# Substitutions in a minibinder against a ChrB C-terminal domain-containing protein

Target, a ChrB C-terminal domain-containing protein: MKWVTRLYVHVDRTACPWLIKRFVDPKAEFLFVLVEKIEETVKKEKAIPYDAPGVELGHHGGKCSFDAIVEKYKIKDTAVLELAKIVRAADTDTMEAAPEAAGLEAIMTGLGIVSKDDYETIAKASLVYDAFYTNCKLRLIREKYKAEIEKLDRKEQREFLRKKLME

Starting binder, 88 residues: SEEERVLRRIRRLIRKARMLFEELMEMAKEAGDKALMKIAREIYRREIRKAYRMLRKGPNVKELLDIVDMLVYLVRKLKDMQYYLMRQ

A model of the two together, with the target as the first chain:
Amino acid sequence: MKWVTRLYVHVDRTACPWLIKRFVDPKAEFLFVLVEKIEETVKKEKAIPYDAPGVELGHHGGKCSFDAIVEKYKIKDTAVLELAKIVRAADTDTMEAAPEAAGLEAIMTGLGIVSKDDYETIAKASLVYDAFYTNCKLRLIREKYKAEIEKLDRKEQREFLRKKLME
Amino acid sequence: SEEERVLRRIRRLIRKARMLFEELMEMAKEAGDKALMKIAREIYRREIRKAYRMLRKGPNVKELLDIVDMLVYLVRKLKDMQYYLMRQ
């Protein structure tokens, strides 16, 4: 399926391709156009628009486009829900809501500048979001198995956590 | 209260938009891009005036969040224009 957003991707427009590719449409193709060309591109390419003014998969009620995709496609993965908090904080300038948000914004700014186009930017960004997603899983595992982990020494904890991440 | 928290966020977004706009004007002037300066000024002034007009109507929390969404979009658009100039 083809997906379309505004040129010059940043936080939400790098996070959404990762989310779509991993959880919605593994064969997704991404198009980046001027905002004025989005409606035409939707029609010509039969593309799904996201993260643009007035679109369903855009910002609503103080939430970001990542949130809209999670809601529409009923993504229940709890680590995705945790990652959504980080993306929302960075994309909606509520940096205090997640300690990772300022770092995420800085990384995406740097990637956008050094990349030759938006396709290279989203390709490089996928590693960053894979890493954040894994860390969100780790945090949830530590919370869920707190009592069991408290009984383990540091070496045992590392092995337990690594095993749970691979499940 | 939630209203106070959202209002503080709106004020922060307005300040950020102003800072980004002023920086953008300096960047565009240095690049000699008068067309971008004119477009950015028109967009910035229009959206900021709209935000203040909406605030004067005494909006509820849902309407305040609509102002947040508009201002976040303005901030992102100003950043997009800065990134465009950096890539020239």
């Amino acid at each position: 399926m083809k997906w379309v957003t505004r040129l010059y991707v940043h936080v939400d427009r790098t996070a959404c391709p990762w989310l779509i590719k991993r959880f919605v449409d593994p064969k997704a193709e991404f198009l980046f156009v001027l905002v004025e060309k989005i409606e035409e591109t939707v029609k010509k390419e039969k593309a799904i628009p996201y993260d643009a003014p007035g679109v369903e998969l855009g910002h609503h009620g103080g939430k970001c486009s990542f949130d809209a995709i999670v809601e529409k496609y009923k993504i229940k993965d709890t680590a995705v829900l945790e990652l959504a908090k980080i993306v929302r904080a960075a994309d909606t300038d509520t940096m205090e809501a997640a300690p990772e948000a300022a770092g995420l914004e800085a990384i995406m700014t740097g990637l956008g500048i050094v990349s030759k186009d938006d396709y290279e930017t989203i390709a490089k960004a996928s590693l960053v979001y894979d890493a954040f997603y894994t860390n969100c899983k780790l945090r949830l595992i530590r919370e869920k198995y707190k009592a069991e982990i408290e009984k383990l020494d540091r070496k045992e904890q590392r092995e337990f956590l690594r095993k749970k991440l691979m499940e | 209260s939630e209203e106070e928290r959202v209002l503080r966020r709106i004020r922060r977004l307005i300040r950020k938009a102003r800072m980004l706009f002023e920086e953008l004007m300096e960047m565009a002037k240095e690049a000699g891009d008068k067309a971008l300066m004119k477009i950015a000024r028109e967009i910035y002034r229009r959206e900021i005036r709209k935000a203040y007009r909406m605030l004067r109507k005494g909006p509820n929390v849902k309407e305040l969040l609509d102002i947040v969404d508009m201002l976040v979009y303005l901030v992102r658009k100003l950043k997009d224009m800065q990134y465009y100039l950096m890539r020239q």

The target site is rich in loops, including L7–H10, H59–K63 and S115–D117, alongside helical residues such as R13, T92 and I113. Whether a substitution helps or harms binding is computed, as is every structure, and none of it has been checked by experiment.

Each design makes one substitution in the parent, the best binder so far.

## Design 1

The starting binder cannot be placed reliably on the target, so the contacts of its L65, in helix 3, are unknown. What does L65I do?

Prediction: Affinity is expected to stay about the same. The binding mode remains uncertain, and the parent keeps leucine.

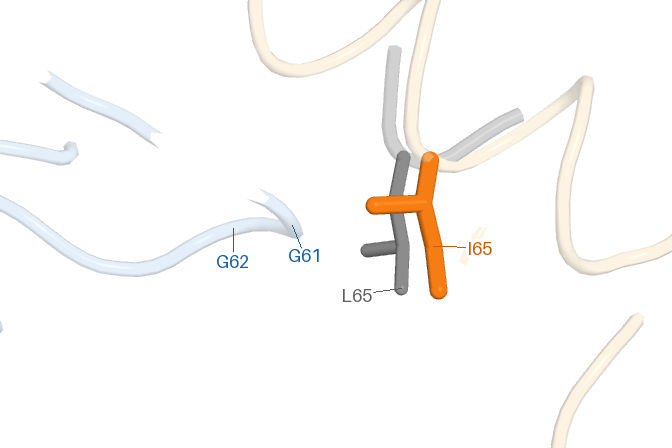
L65I near target G61 and G62, with the old side chain gray, the new one orange and target residues blue. The close-ups each come from a single predicted structure, whose polar contacts are dashed; the discussion ignores those that don't recur across predictions.

## Design 2

Binder R76, also in helix 3, likewise has no assignable contacts. How does R76N fare?

Prediction: It is expected to enhance affinity greatly, and this design becomes the parent. The binder now takes a defined position, with its N76 grazing target R6, H59 and D91. A long, positive arginine may have been crowded here or repelled by target R6, problems a small neutral amide would avoid.

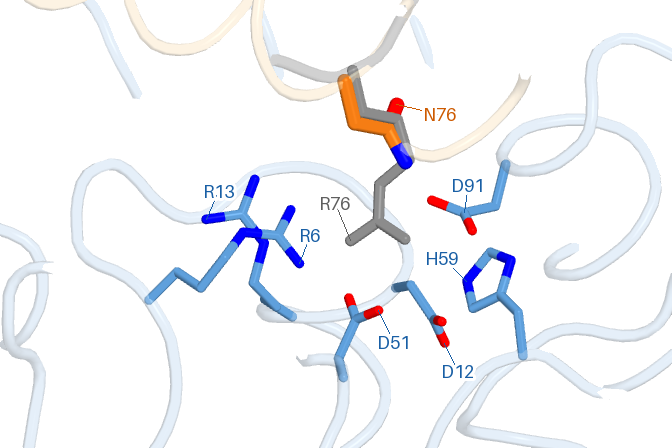
R76N among target R6, R13, H59 and D91.

## Design 3

At the end of helix 3, binder R87 hydrogen-bonds to the target's G112 backbone and forms a salt bridge with its D118. What follows from R87Y?

Prediction: Reduced affinity is expected, so arginine stays. Tyrosine keeps the backbone bond and rests against target I113, but has no charge for the salt bridge, a likely cost. Binder D80 and Y84 also lose contact with target Y8, as does binder M86 with target I113.

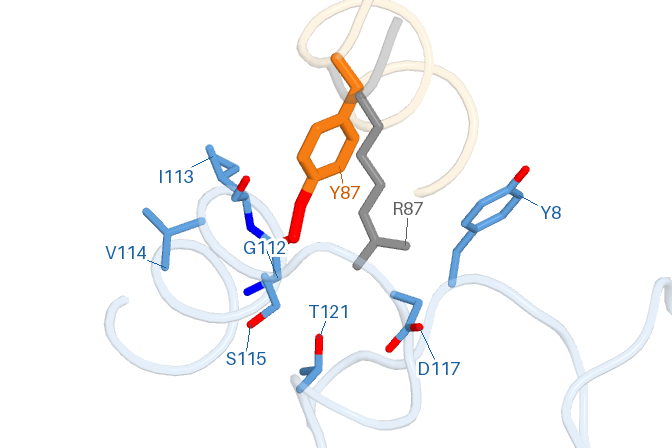
R87Y beside target G112, I113 and D117.

## Design 4

Binder Y83, in helix 3, lies against target Y8, H10 and T109, hydrogen-bonding to the histidine. What is the effect of Y83N?

Prediction: The substitution is expected to reduce affinity and is dropped. Asparagine makes no lasting target contact, and the binder docks differently, suggesting that a larger side chain helps seat the helix.

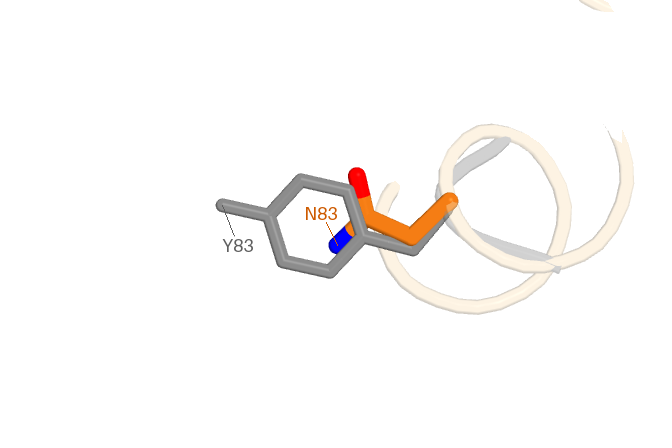
Y83N, with the old binder laid onto the new pose and no target residue near enough to draw.

## Design 5

In the current parent, L65 touches target G61. How does L65V compare?

Prediction: Valine is expected to reduce affinity, and leucine remains. The glycine contact survives, but binder Y73 loses its contacts with target A52 and H59. The shorter, beta-branched side chain may alter how helix 3 sits.

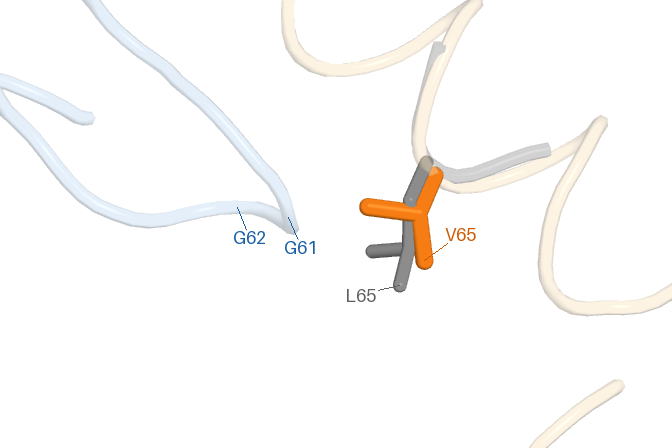
L65V next to target G61 and G62.

## Design 6

Binder D80, in helix 3, forms salt bridges with target R6 and R13 and leans on target Y8. What happens with D80Y?

Prediction: A large reduction in affinity is expected, so aspartate is retained. The variant has no dependable docking geometry, probably because a bulky neutral ring cannot replace a carboxylate paired with arginines.

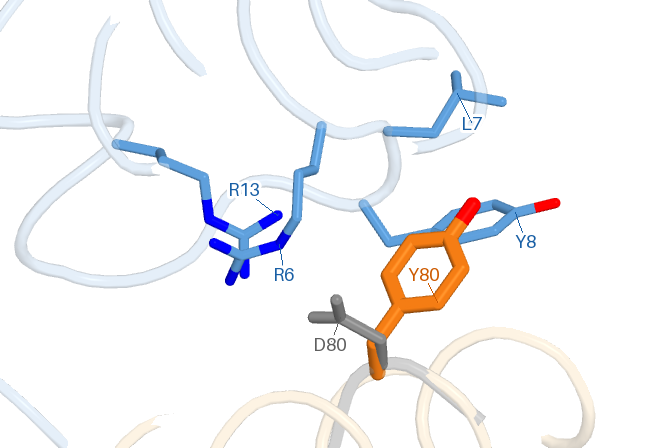
D80Y laid onto the parent's pose, with target R6, Y8 and R13.

## Design 7

V72, in binder helix 3, sits against target T92. What does V72H change?

Prediction: Histidine is expected to reduce affinity and is not kept. It adds contact with target H59 and a hydrogen bond to the target's T92 backbone. However, binder R9 loses its bond to that threonine, and binder R87 its salt bridge with target D118. These losses may outweigh the local gains.

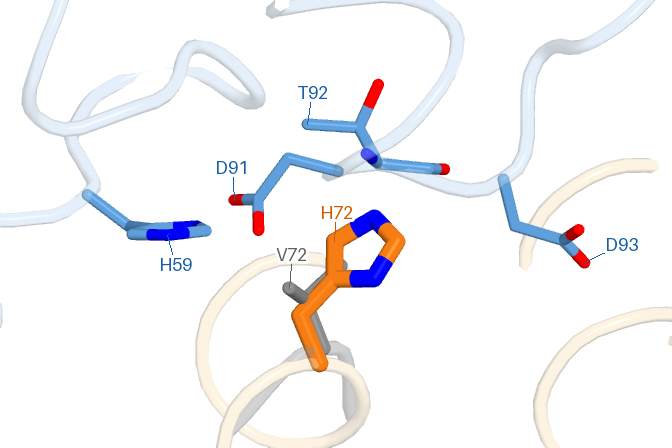
V72H with target H59, D91 and T92.

## Design 8

Binder Y83 still contacts target Y8, H10 and T109. How does Y83Q perform?

Prediction: It is expected to reduce affinity sharply, leaving the parent unchanged. No reliable placement emerges. Glutamine is longer than asparagine, yet neither polar amide seems able to replace the ring's packing.

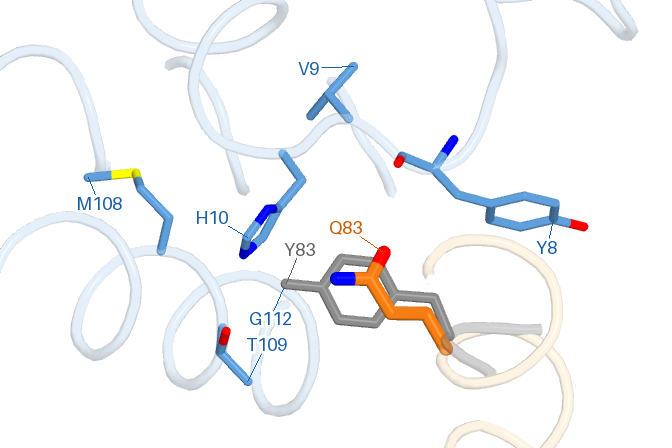
Y83Q laid onto the parent's pose, with target Y8, H10 and T109.

## Design 9

Binder Y73, in helix 3, contacts target R6, D51, A52, P53 and H59, and hydrogen-bonds to the alanine's backbone. What comes of Y73M?

Prediction: The expected result is reduced affinity, so tyrosine stays. Methionine touches only target A52. A thin, flexible chain apparently cannot cover this patch as a broad ring does.

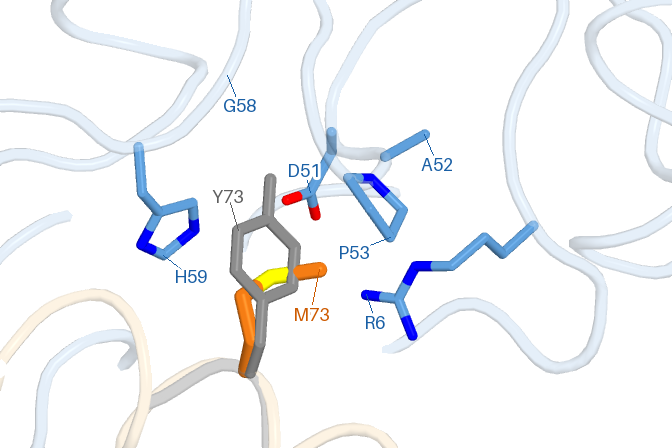
Y73M among target R6, A52, P53 and H59.

## Design 10

In helix 1, binder R9 hydrogen-bonds to the target's T92 and G62 backbone and touches its T94. What does R9W do?

Prediction: Tryptophan is expected to enhance affinity greatly and is carried forward. It lies across target G62, T92 and T94 and hydrogen-bonds to the T92 backbone. An indole probably suits this surface by combining a wide face with a hydrogen-bond donor. Target H10 also gains contacts with binder N76, K79 and D80, while losing its hydrogen bond to binder Y83.

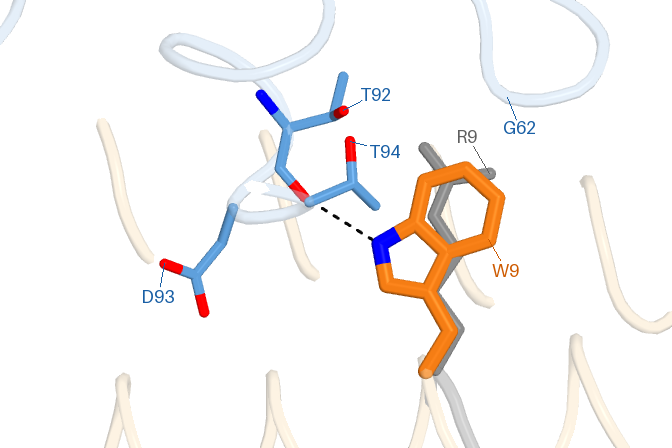
R9W beside target G62, T92 and T94.

## Design 11

Binder D69, in helix 3, rests against target H59 and H60 and hydrogen-bonds to the backbone of target G61 and G62. How does D69M fare?

Prediction: Affinity is expected to be much reduced, and aspartate stays. The binder can no longer be positioned with confidence, plausibly because methionine cannot grip the loop's backbone NH groups as a carboxylate can.

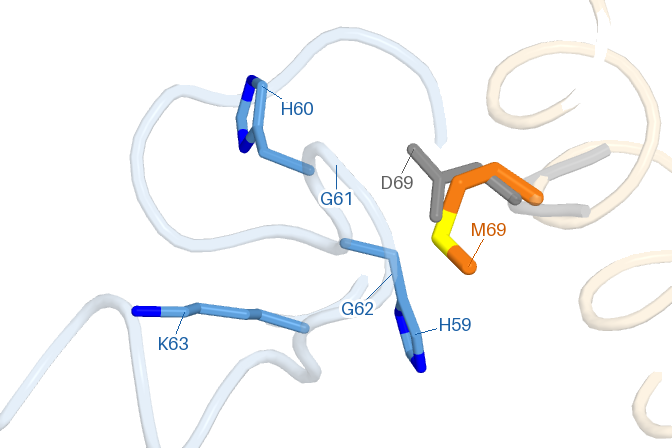
D69M at the target's H59–K63 loop.

## Design 12

K16, in binder helix 1, forms a salt bridge with target D93. What is the effect of K16E?

Prediction: The charge reversal is expected to reduce affinity greatly and is discarded. Glutamate sits close to the negative target D93, likely turning attraction into repulsion. Binder N76, K79 and D80 also lose their contacts with target H10.

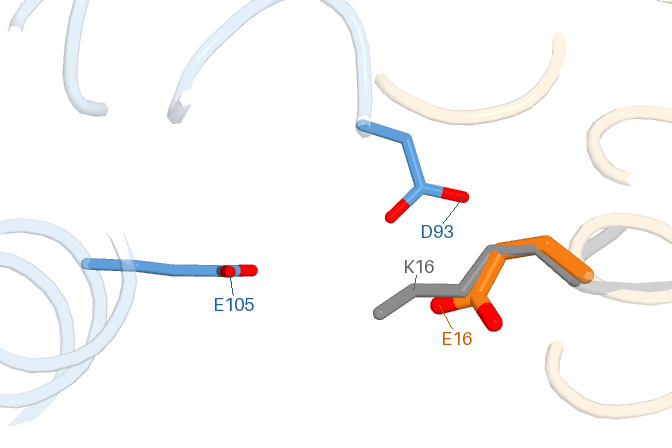
K16E with target D93 and E105.

## Design 13

Binder Y83 lies against target Y8, H10 and T109, now hydrogen-bonding to the threonine. What follows from Y83L?

Prediction: Enhanced affinity is expected, and leucine joins the parent. It nestles against target Y8, G112 and I113 without a hydrogen bond. Since both amides fared poorly in an earlier parent, nonpolar packing appears to matter more here than polar bonding.

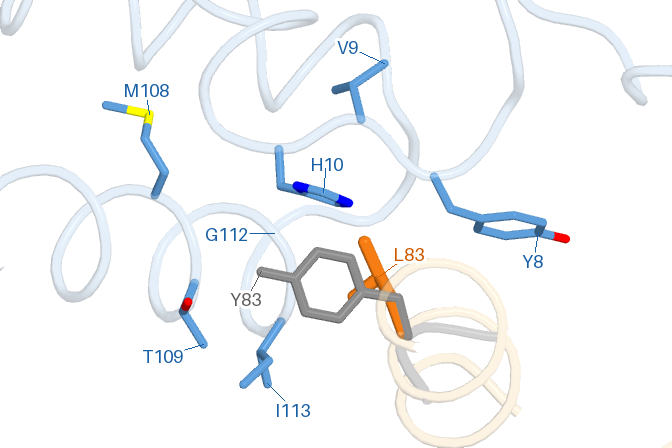
Y83L among target Y8, H10, T109, G112 and I113.

## Design 14

Binder R87 now hydrogen-bonds to the target's T121 and its G112 and S115 backbones, touches its D117 and pairs with its D118. How does R87N compare?

Prediction: Asparagine is expected to reduce affinity steeply, so arginine remains. Only the bond to target G112 persists, and binder Y84 leaves target Y8. As with R87Y, the missing charge probably matters, here compounded by shorter reach.

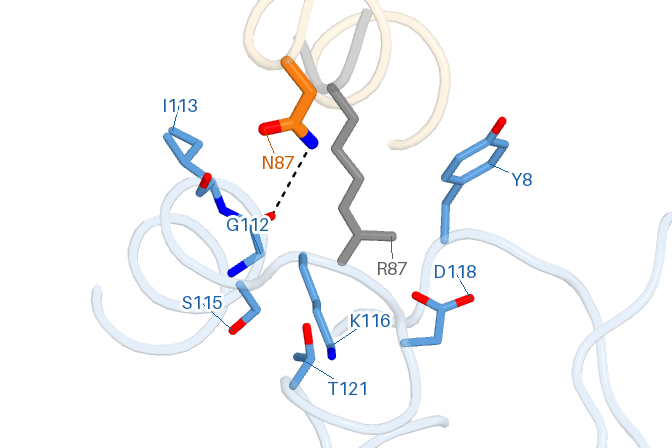
R87N near target G112, S115, D118 and T121.

## Design 15

Binder D69 still touches target H59 and H60 and bonds to the backbone of target G61 and G62. What happens with D69H?

Prediction: This substitution is expected to reduce affinity greatly and is dropped. Histidine makes the same contacts, so they do not explain the result. Losing the negative charge may be responsible.

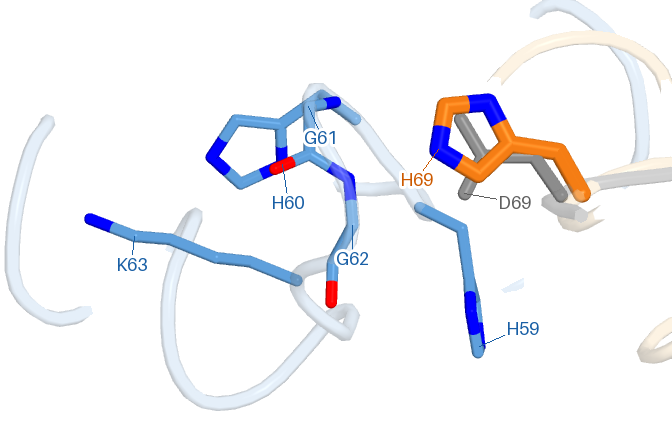
D69H with target H59, H60, G61 and G62.

## Design 16

With binder D69 holding that same target loop, what does D69N do?

Prediction: Again a large reduction in affinity is expected, and the parent stands. Asparagine keeps the histidine contacts and the bond to target G62 but loses the one to target G61. Because it nearly matches aspartate in shape, the carboxylate itself seems important, consistent with D69M and D69H.

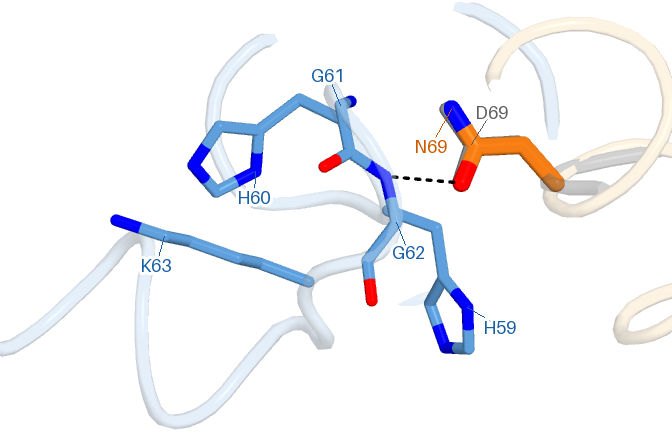
D69N at the target's H59–K63 loop.

## Design 17

Binder K77, in helix 3, only brushes target V35. What comes of K77W?

Prediction: It is expected to enhance affinity and is kept. Tryptophan has no persistent target contact to account for this. Binder M81 newly meets target Y8, so the benefit may be indirect.

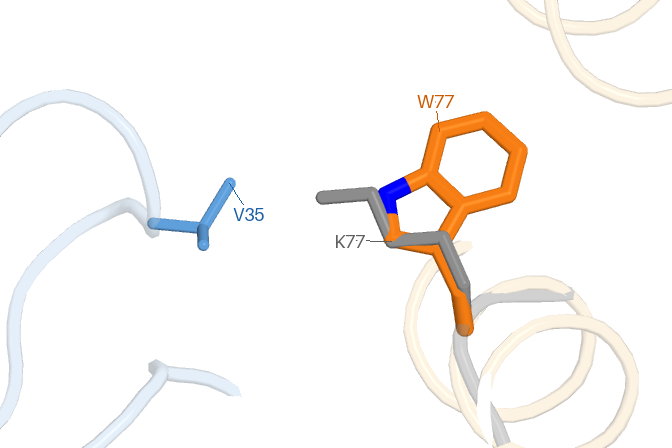
K77W near target V35.

## What the predictions favor

The best design carries R9W+R76N+K77W+Y83L. It has a confidently modelled interface and is expected to bind far more tightly than the starting binder.

Its sequence: SEEERVLRWIRRLIRKARMLFEELMEMAKEAGDKALMKIAREIYRREIRKAYRMLRKGPNVKELLDIVDMLVYLVNWLKDMQLYLMRQ

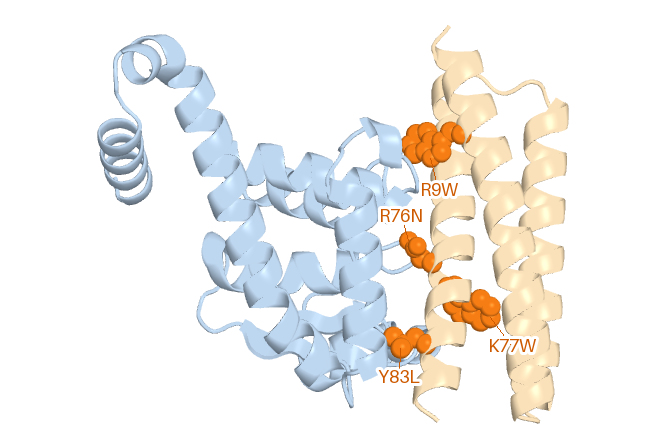
The whole final complex, with the target pale blue, the binder pale orange and side chains that differ from the start as orange spheres.

The predictions favor matched charges: binder D80 against target R6 and R13, binder R87 against target D118, and binder K16 against target D93. Binder R12 and K79 add salt bridges, though neither is varied here. The target's G61–G62 backbone prefers aspartate at binder position 69 over every replacement tried.

Among these polar anchors, the favored binder has tryptophan at 9 over target T92 and T94, tyrosine at 73 against target R6 and P53, and leucine at 83 against target Y8 and I113. Leucine at 65, valine at 72 and a small neutral asparagine at 76 complete the fit, while tryptophan at 77 helps for unclear reasons.

The predictions argue against removing or reversing the binder's charges at 16, 69, 80 and 87, placing arginine at 76 or polar amides at 83, shortening 65, putting histidine at 72, or giving up the ring at 73.